# A nanobody against a bacterial HEPN domain-containing protein

The starting design is a nanobody that lies across several helices and a loop of its target, a bacterial HEPN domain-containing protein.

Target: MALTPEQKELAKHRFERAKTTLNEAIDEVSRRNFRLAVNRAYYSVFYAMRAFLATVNKDSSKHSGVMSLFNQHFIKTGIVSEISFKSVQALMDLRHEGDYQDFAKITEEEAKGAVETAKIVITMLKETFEKIKES

Starting nanobody: ELQLVESGGGLVQAGGSLTVSCAASGSISGLYLMGWSRQAPGKERELVAEIYREGITYYADTVKGRFTISRDNAKNTLYLQMNSLKPEDTAMYYCAASEDDGGVVDEFPYWGQGTQVTVSG

The two are predicted to dock like this:
């Protein structure tokens, strides 16, 4: 089933936001803003997942709902076979620690690891996304 | 601190139309994302529609083709035009907004108190 123009526009908007947000994460590592870098790394992947969900007109008001829908529609179906759900979950957990624990410190190595994970995920998703958007 | 106030709710017959509005206490031109959610008694709040600053929209499947979200930056007002209303659309409708990409609507910093829409028949 072909995507509607509206689905394509929303999906494209969200994926461009994912790429921009990844660049923000990279920049924040270089500025030594490690908590913010982890936050931006997580959201880059999150927006990429929402871009995929737009192609099937799904969304959720909650982070866990977005992750569950992504798993249901793209991971369990085999459309996106290379994403480790555990890696995405680990990134979500690290973002949660950085955002909500006043005394928790995000190390440089943790921030660099989060950004590298996000880069790998975005790269893997990009080709699949273009095929879905064009179908 | 931006305040949002919904209005325009009421009782409407099935098949009818209604517009709800969300007036902001300040400028909405810089708000990245605005949207409508709804909650029926005893049910979870669900996302209805979103509109980005650039005018790009999202609609839940349950309302797509019947509802239209719009924002009027000159009047600092968000609208939801609801056509072909069904009893299932009965809910408290909430306006929410964020200055940035905030993630998901439940985490938006600005919320109205809601306006009740009741669809009979």
């Amino acid at each position: 089933m072909a995507l509607t123009p509206e689905q394509k526009e929303l999906a494209k908007h969200r994926f461009e936001r994912a790429k921009t947000t990844l660049n923000e994460a990279i920049d924040e590592v270089s500025r030594r803003n490690f908590r913010l870098a982890v936050n931006r790394a997580y959201y880059s992947v999150f927006y990429a997942m929402r871009a995929f969900l737009a192609t099937v007109n799904k969304d959720s008001s909650k982070h866990s709902g977005v992750m569950s829908l992504f798993n249901q529609h793209f991971i369990k179906t085999g459309i996106v076979s290379e994403i480790s759900f555990k890696s995405v979950q680990a990134l979500m957990d690290l973002r949660h620690e950085g955002d909500y624990q006043d005394f928790a410190k995000i190390t440089e190595e943790e921030a660099k690891g989060a950004v590298e994970t996000a880069k790998i995920v975005i790269t893997m998703l990009k080709e699949t996304f273009e095929k879905i958007k064009e179908s | 601190e931006l305040q949002l106030v919904e209005s325009g709710g009421g009782l409407v017959q099935a098949g009818g139309s209604l517009t709800v509005s969300c007036a902001a206490s300040g400028s909405i031109s810089g708000l990245y994302l605005m949207g409508w959610s709804r909650q029926a008694p005893g049910k979870e709040r669900e996302l209805v529609a979103e509109i980005y600053r650039e005018g790009i929209t999202y609609y839940a499947d349950t309302v797509k083709g019947r509802f239209t979200i719009s924002r009027d930056n000159a009047k600092n007002t968000l609208y939801l035009q609801m056509n072909s209303l069904k009893p299932e659309d009965t809910a408290m409708y909430y306006c929410a907004a964020s200055e940035d990409d905030g993630g998901v609507v439940d985490e938006f910093p600005y919320w109205g108190q809601g306006t009740q829409v009741t669809v009979s028949g």

Numbering runs sequentially along each chain and follows no antibody scheme. In CDR2, Tyr52, Ile56 and Tyr58 gather around the target's Leu10, while Glu50 pairs with target Arg14 and Arg50. CDR3 sets Val104 against target Phe46 and runs alongside the target loop at Ser61.

Every structure and outcome here is computed, with nothing measured. Each mutant is built on and compared with the best design so far, called the template.

## Tyr58Lys and Val104Thr

This pair is predicted to be severely damaging. The template's Tyr58 rests on target Leu10, Asn57 and Asp59, and Val104 on target Phe46 and Ser61 through His63. Both swaps plausibly weaken nonpolar packing, but the mutant cannot be placed reliably.

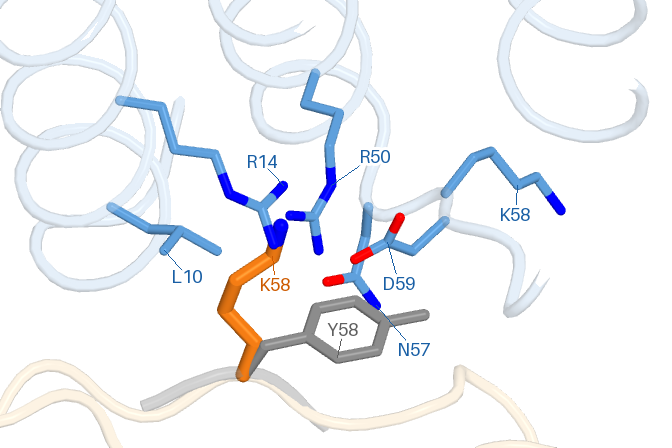
Tyr58Lys overlaid on the template's pose, with the old side chain gray, the new orange, and target residues including Leu10 and Asp59 blue. The close-ups each come from a single predicted structure, whose polar contacts are dashed; the discussion ignores those that don't recur across predictions.

## Thr57Tyr, Tyr58Lys and Gly103Met

This mutant comes out far behind in the prediction, with no dependable binding geometry. In the template, Thr57 grazes target Leu10 and the Gly103 backbone hydrogen-bonds to target Arg50. Tyr58Lys, shared with the previous mutant, is a suspect, though it is not isolated.

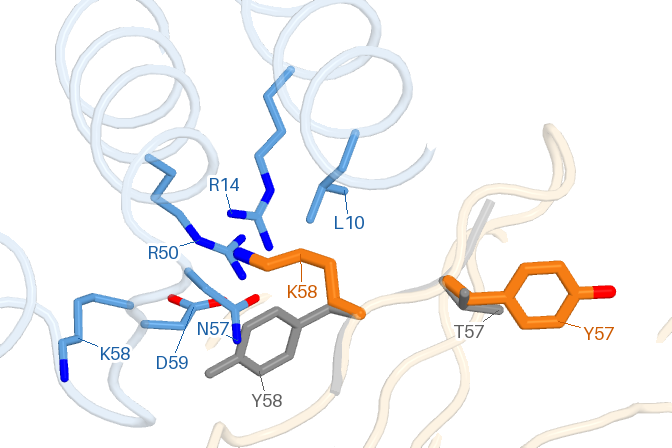
Tyr58Lys and Thr57Tyr on the template's pose, near target Leu10, Asn57 and Asp59.

## Tyr52Phe, Tyr59Leu and Asp106Arg

The predicted effect is strongly negative. The swaps remove the Tyr52 hydroxyl, which probably supplies the bond to target Arg14, and reverse a charge beside target Ser61. Tyr59 only brushes target Asn57. The mutant's placement is too uncertain to reveal new contacts.

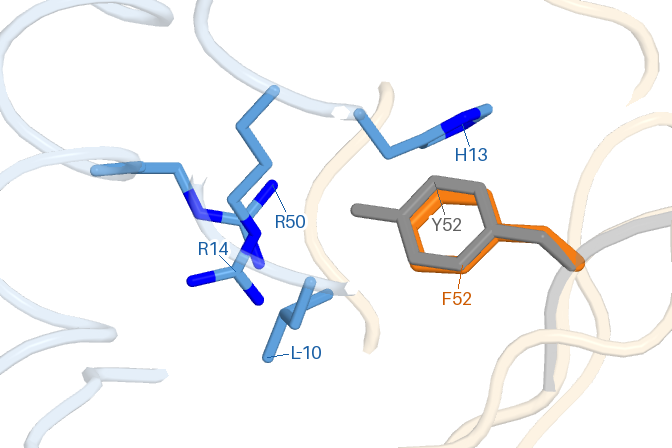
Tyr52Phe on the template's pose, near target Leu10, His13 and Arg14.

## Gly103Lys and Val104Ile

These swaps are predicted to be advantageous, and both enter the template. Ile104 keeps valine's contacts and adds target Ser60, while Lys103 loses the backbone bond to target Arg50. Nearby, binder Asp100 gains a salt bridge to target Arg17, and Asp101 leaves target Tyr47 to bond with His13. The benefit may lie in this wider rearrangement of CDR3.

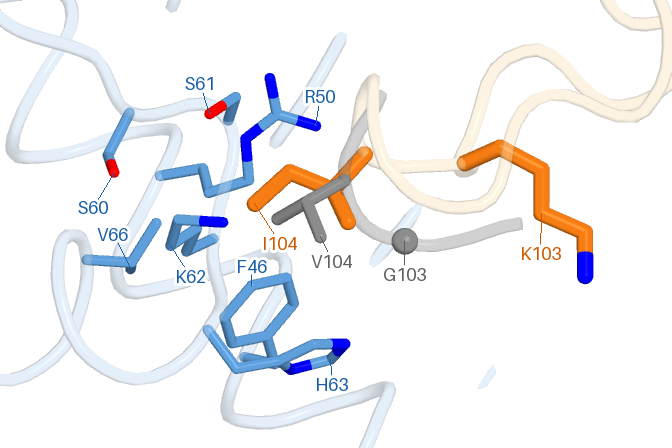
Val104Ile and Gly103Lys with target Phe46, Arg50 and Ser60 through His63.

## Leu31Met, Asp101Glu and Ile104Val

The mutant comes out ahead in the prediction and becomes the template. Glu101 keeps the hydrogen bond to target His13 and also packs against it, perhaps through its longer reach, although aspartate's salt bridge to target Arg17 is absent here. Val104 gives up target Ser60 and His63. Position 31 makes no lasting contact in either form.

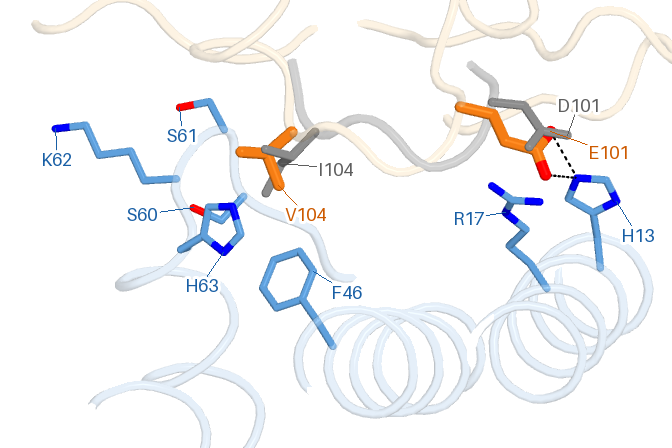
Ile104Val and Asp101Glu with target His13, Arg17 and Phe46.

## Tyr58Glu and Lys103Gly

This mutant is predicted to bind far more weakly and finds no reliable position. Glycine restores the starting residue where Lys103 only skims target Arg50. The likelier culprit is glutamate, which replaces a ring lying across target Leu10 and Asn57 through Asp59 with a charge that Asp59 could repel.

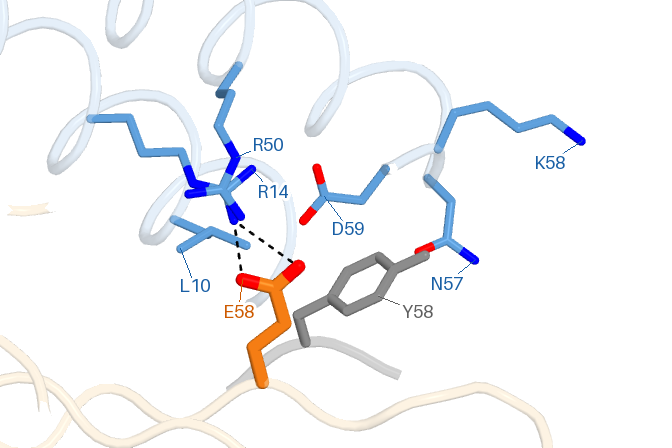
Tyr58Glu with target Leu10, Asn57, Lys58 and Asp59.

## Tyr32Gly and Val105Met

The predicted effect is positive, and both swaps are carried forward. Met105 leans on target Ser61 as valine does, and position 32 has no stable contact before or after. The contacts do not explain the gain.

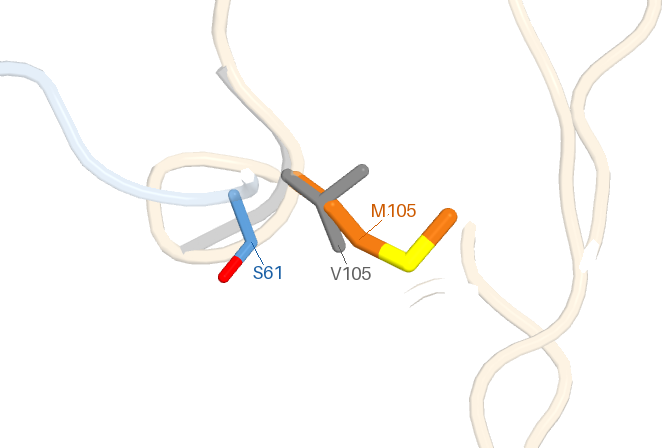
Val105Met beside target Ser61.

## Glu54Asp and Phe108Trp

The pair is predicted to be damaging. Either acid at 54 merely grazes target His13, and neither ring at 108 steadily engages the target, so the cause is unclear.

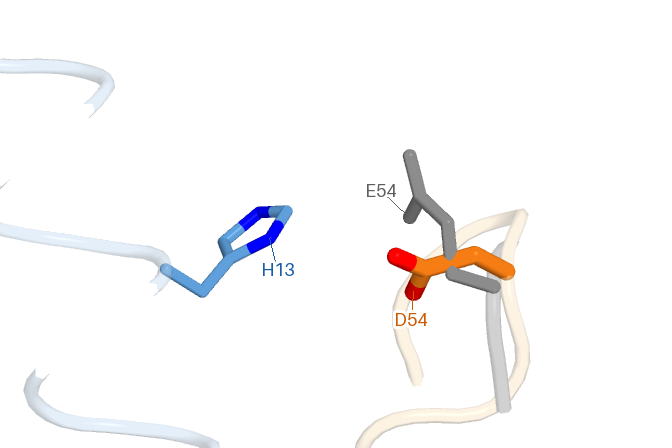
Glu54Asp beside target His13.

## Lys103Trp and Val104Ser

The mutant falls far behind in the prediction. The backbone at 103, which bonds to target Arg50 in the current template, still does so with tryptophan. Ser104 retains target Phe46 but loses valine's packing against Arg50, Ser61 and Lys62, suggesting that a small polar side chain fills this site poorly.

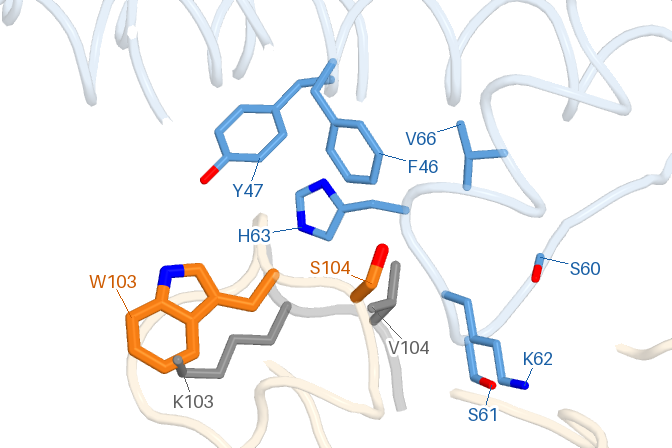
Val104Ser and Lys103Trp with target Phe46, Tyr47, Ser61 and Lys62.

## Glu101Phe, Val104Glu and Met105Gln

Predicted binding is much weaker, and no trustworthy pose emerges. Phenylalanine cannot reproduce Glu101's hydrogen bond to target His13 or the salt bridge it now makes with Arg17. Glu104 would bring charge against target Phe46, and Gln105 alters a neighbour of target Ser61. Any of these could contribute.

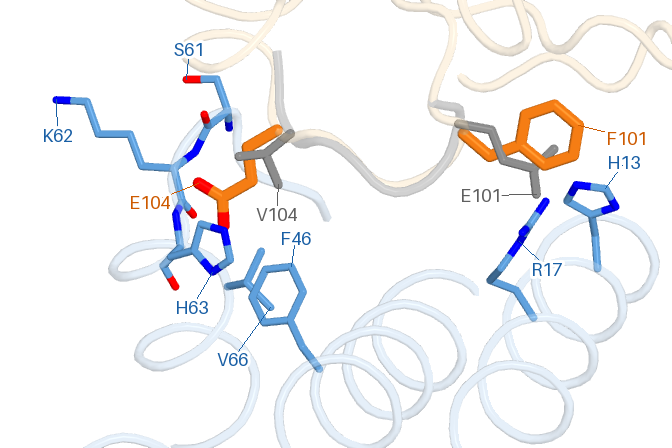
Val104Glu and Glu101Phe on the template's pose, near target His13, Arg17 and Phe46.

## Met105Gln and Asp106Leu

Here the predicted effect is negative. Both positions keep their packing, and the backbone bond between binder 106 and target Ser61 survives. Leucine, however, cannot make aspartate's side-chain hydrogen bond to that serine, a plausible source of the loss.

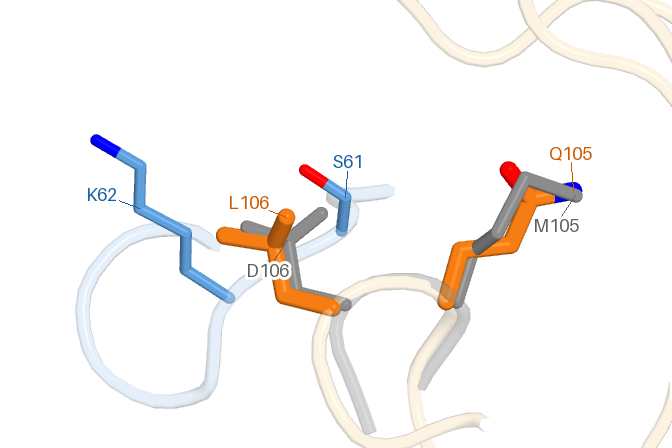
Asp106Leu and Met105Gln with target Ser61 and Lys62.

## Glu54Lys, Lys103Gly and Phe108Trp

This combination comes out behind in the prediction. Position 54 loses its faint touch on target His13, Gly103 preserves the backbone bond to target Arg50, and 108 still lacks a steady partner. The contacts explain little, though both mutants carrying Phe108Trp trail the template.

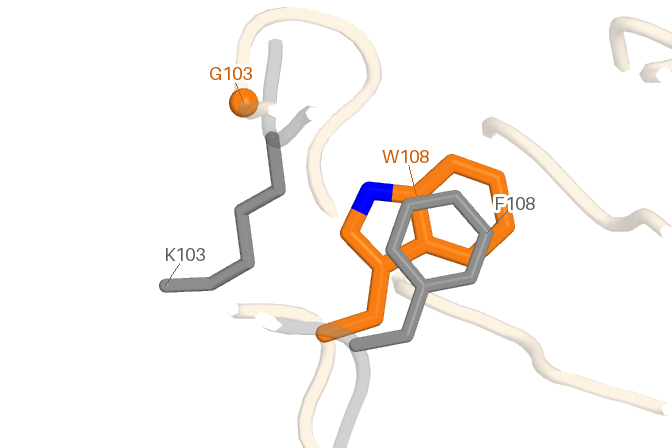
Lys103Gly and Phe108Trp, with no target residue near enough to draw.

## Glu54Gln and Gly102His

These swaps are predicted to be tolerated, with no clear gain, so the template stands. Where glycine brushes target Tyr47 and Arg50, His102 bonds to target Thr21 and packs against Thr21, Tyr43 and Tyr47. Binder Tyr52 adds a hydrogen bond to Tyr47 and Glu107 a salt bridge to target Arg95, while 54 still grazes target His13. More contacts need not mean tighter predicted binding.

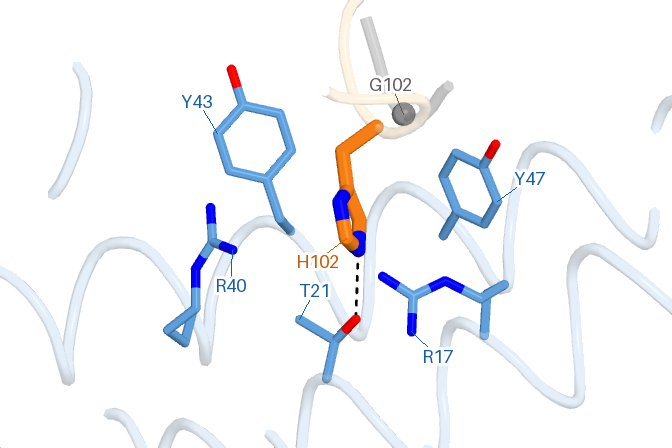
Gly102His with target Thr21, Tyr43 and Tyr47.

## Val104Thr and Asp106Ala

The mutant is predicted to bind more weakly. Thr104 gains a hydrogen bond to the backbone of target Ser61 but loses target Lys62. Ala106 keeps only its backbone bond to Ser61, shedding aspartate's side-chain bond and packing. The new polar contact apparently does not repay these losses.

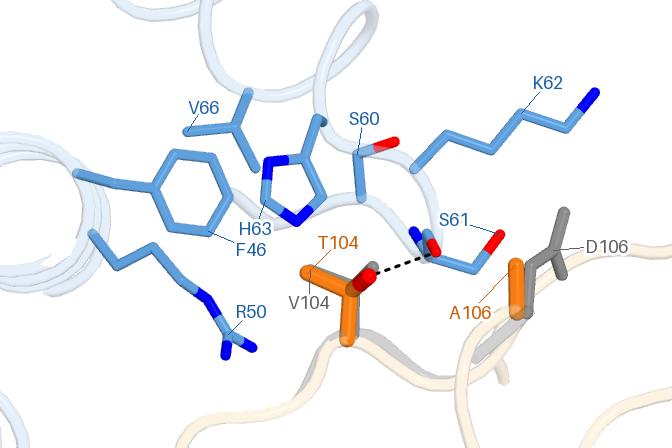
Val104Thr and Asp106Ala with target Phe46, Ser61 and Lys62.

## Tyr58Phe, Glu101His and Asp106Asn

Together these are predicted to be highly damaging. Phe58 preserves tyrosine's packing. His101 loses target His13 and trades the salt bridge with target Arg17 for a hydrogen bond. Asn106 loses the side-chain bond to target Ser61 and the contact with Lys62. Removing two acids near basic target residues seems the likeliest cause.

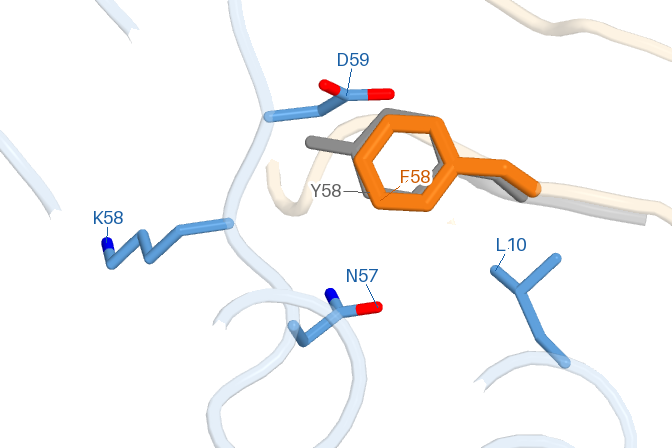
Tyr58Phe with target Leu10, Asn57, Lys58 and Asp59.

## Asp100Gly and Gly102Asn

The prediction puts this mutant behind. Position 100 loses a marginal contact with target Tyr47, while Asn102 packs against that ring and bonds to it through the backbone. Binder Tyr58 also gains a bond to the backbone of target Asp59. These gains leave the setback unexplained, though moving a glycine may change the loop's preferred shape.

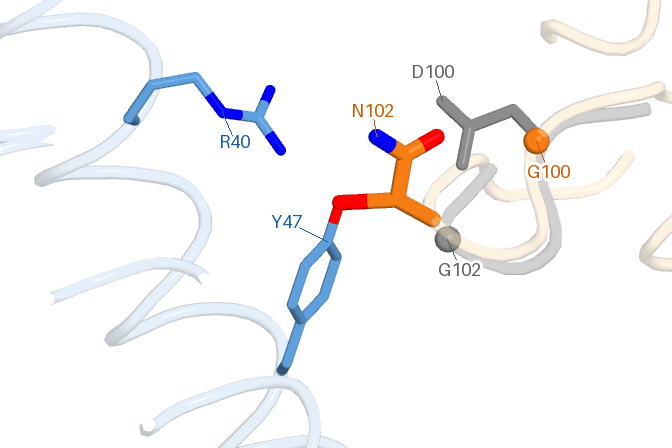
Gly102Asn and Asp100Gly with target Arg40 and Tyr47.

## Glu54Asp, Val104Ile and Glu107Asp

The predicted effect of these conservative swaps is negative. Ile104 picks up target Ser60 and His63 but loses Arg50. The shorter Asp107 still bonds to His63 without packing against it, binder Asp106 loses target Lys62, and position 54 stays peripheral. The extra bulk at 104 may come at its neighbours' expense.

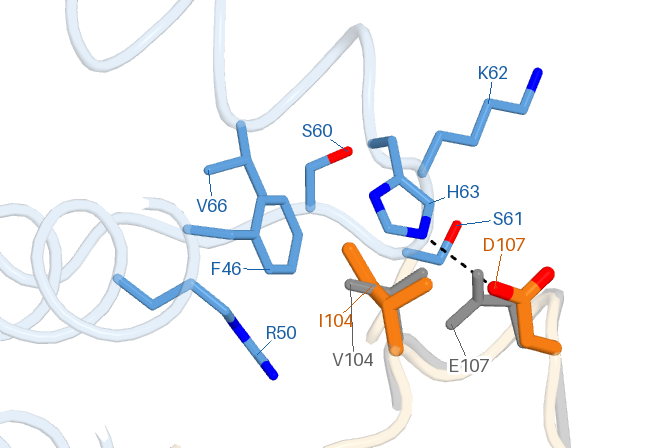
Val104Ile and Glu107Asp with target Phe46, Arg50, Lys62 and His63.

## The design with Leu31Met, Tyr32Gly, Asp101Glu, Gly103Lys and Val105Met

The best design overall is the template established by Tyr32Gly and Val105Met. It comes out far ahead of the start in the prediction, with a confidently modelled interface.

Final nanobody: ELQLVESGGGLVQAGGSLTVSCAASGSISGMGLMGWSRQAPGKERELVAEIYREGITYYADTVKGRFTISRDNAKNTLYLQMNSLKPEDTAMYYCAASEDEGKVMDEFPYWGQGTQVTVSG

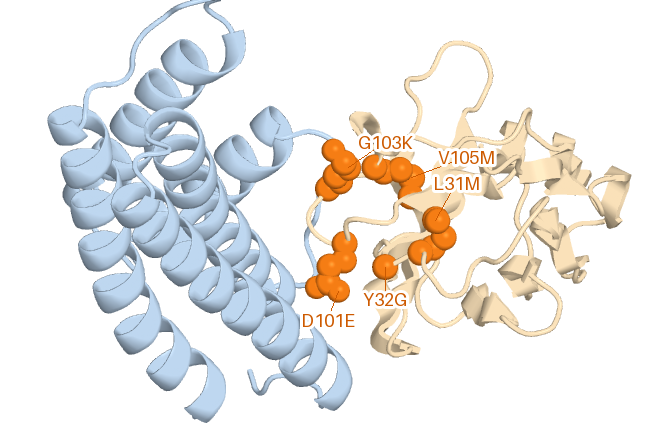
The whole final complex, with the target pale blue, the binder pale orange and side chains that differ from the start as orange spheres.

## What this target wants from a binder

Because every mutant combines swaps, preferences at single positions are inferences. In CDR2, the predictions favor keeping an aromatic ring at 58 over target Leu10 and the adjoining loop, and Tyr52 beside target His13 and Arg14. Binder Leu47, Glu50, Ile56 and Asp61 also carry the interface but are untested.

In CDR3, they favor glutamate at 101 for target His13 and Arg17, a compact hydrophobic residue such as valine at 104 for Phe46, aspartate at 106 for Ser61, and glutamate at 107 for His63. Lys103 and Met105 accompany gains, though their side chains' roles are unclear.

The predictions disfavor charge at 58, polar residues at 104, and loss of the acids at 101 and 106. Extra contacts from position 102 bring no predicted advantage in the combinations tried.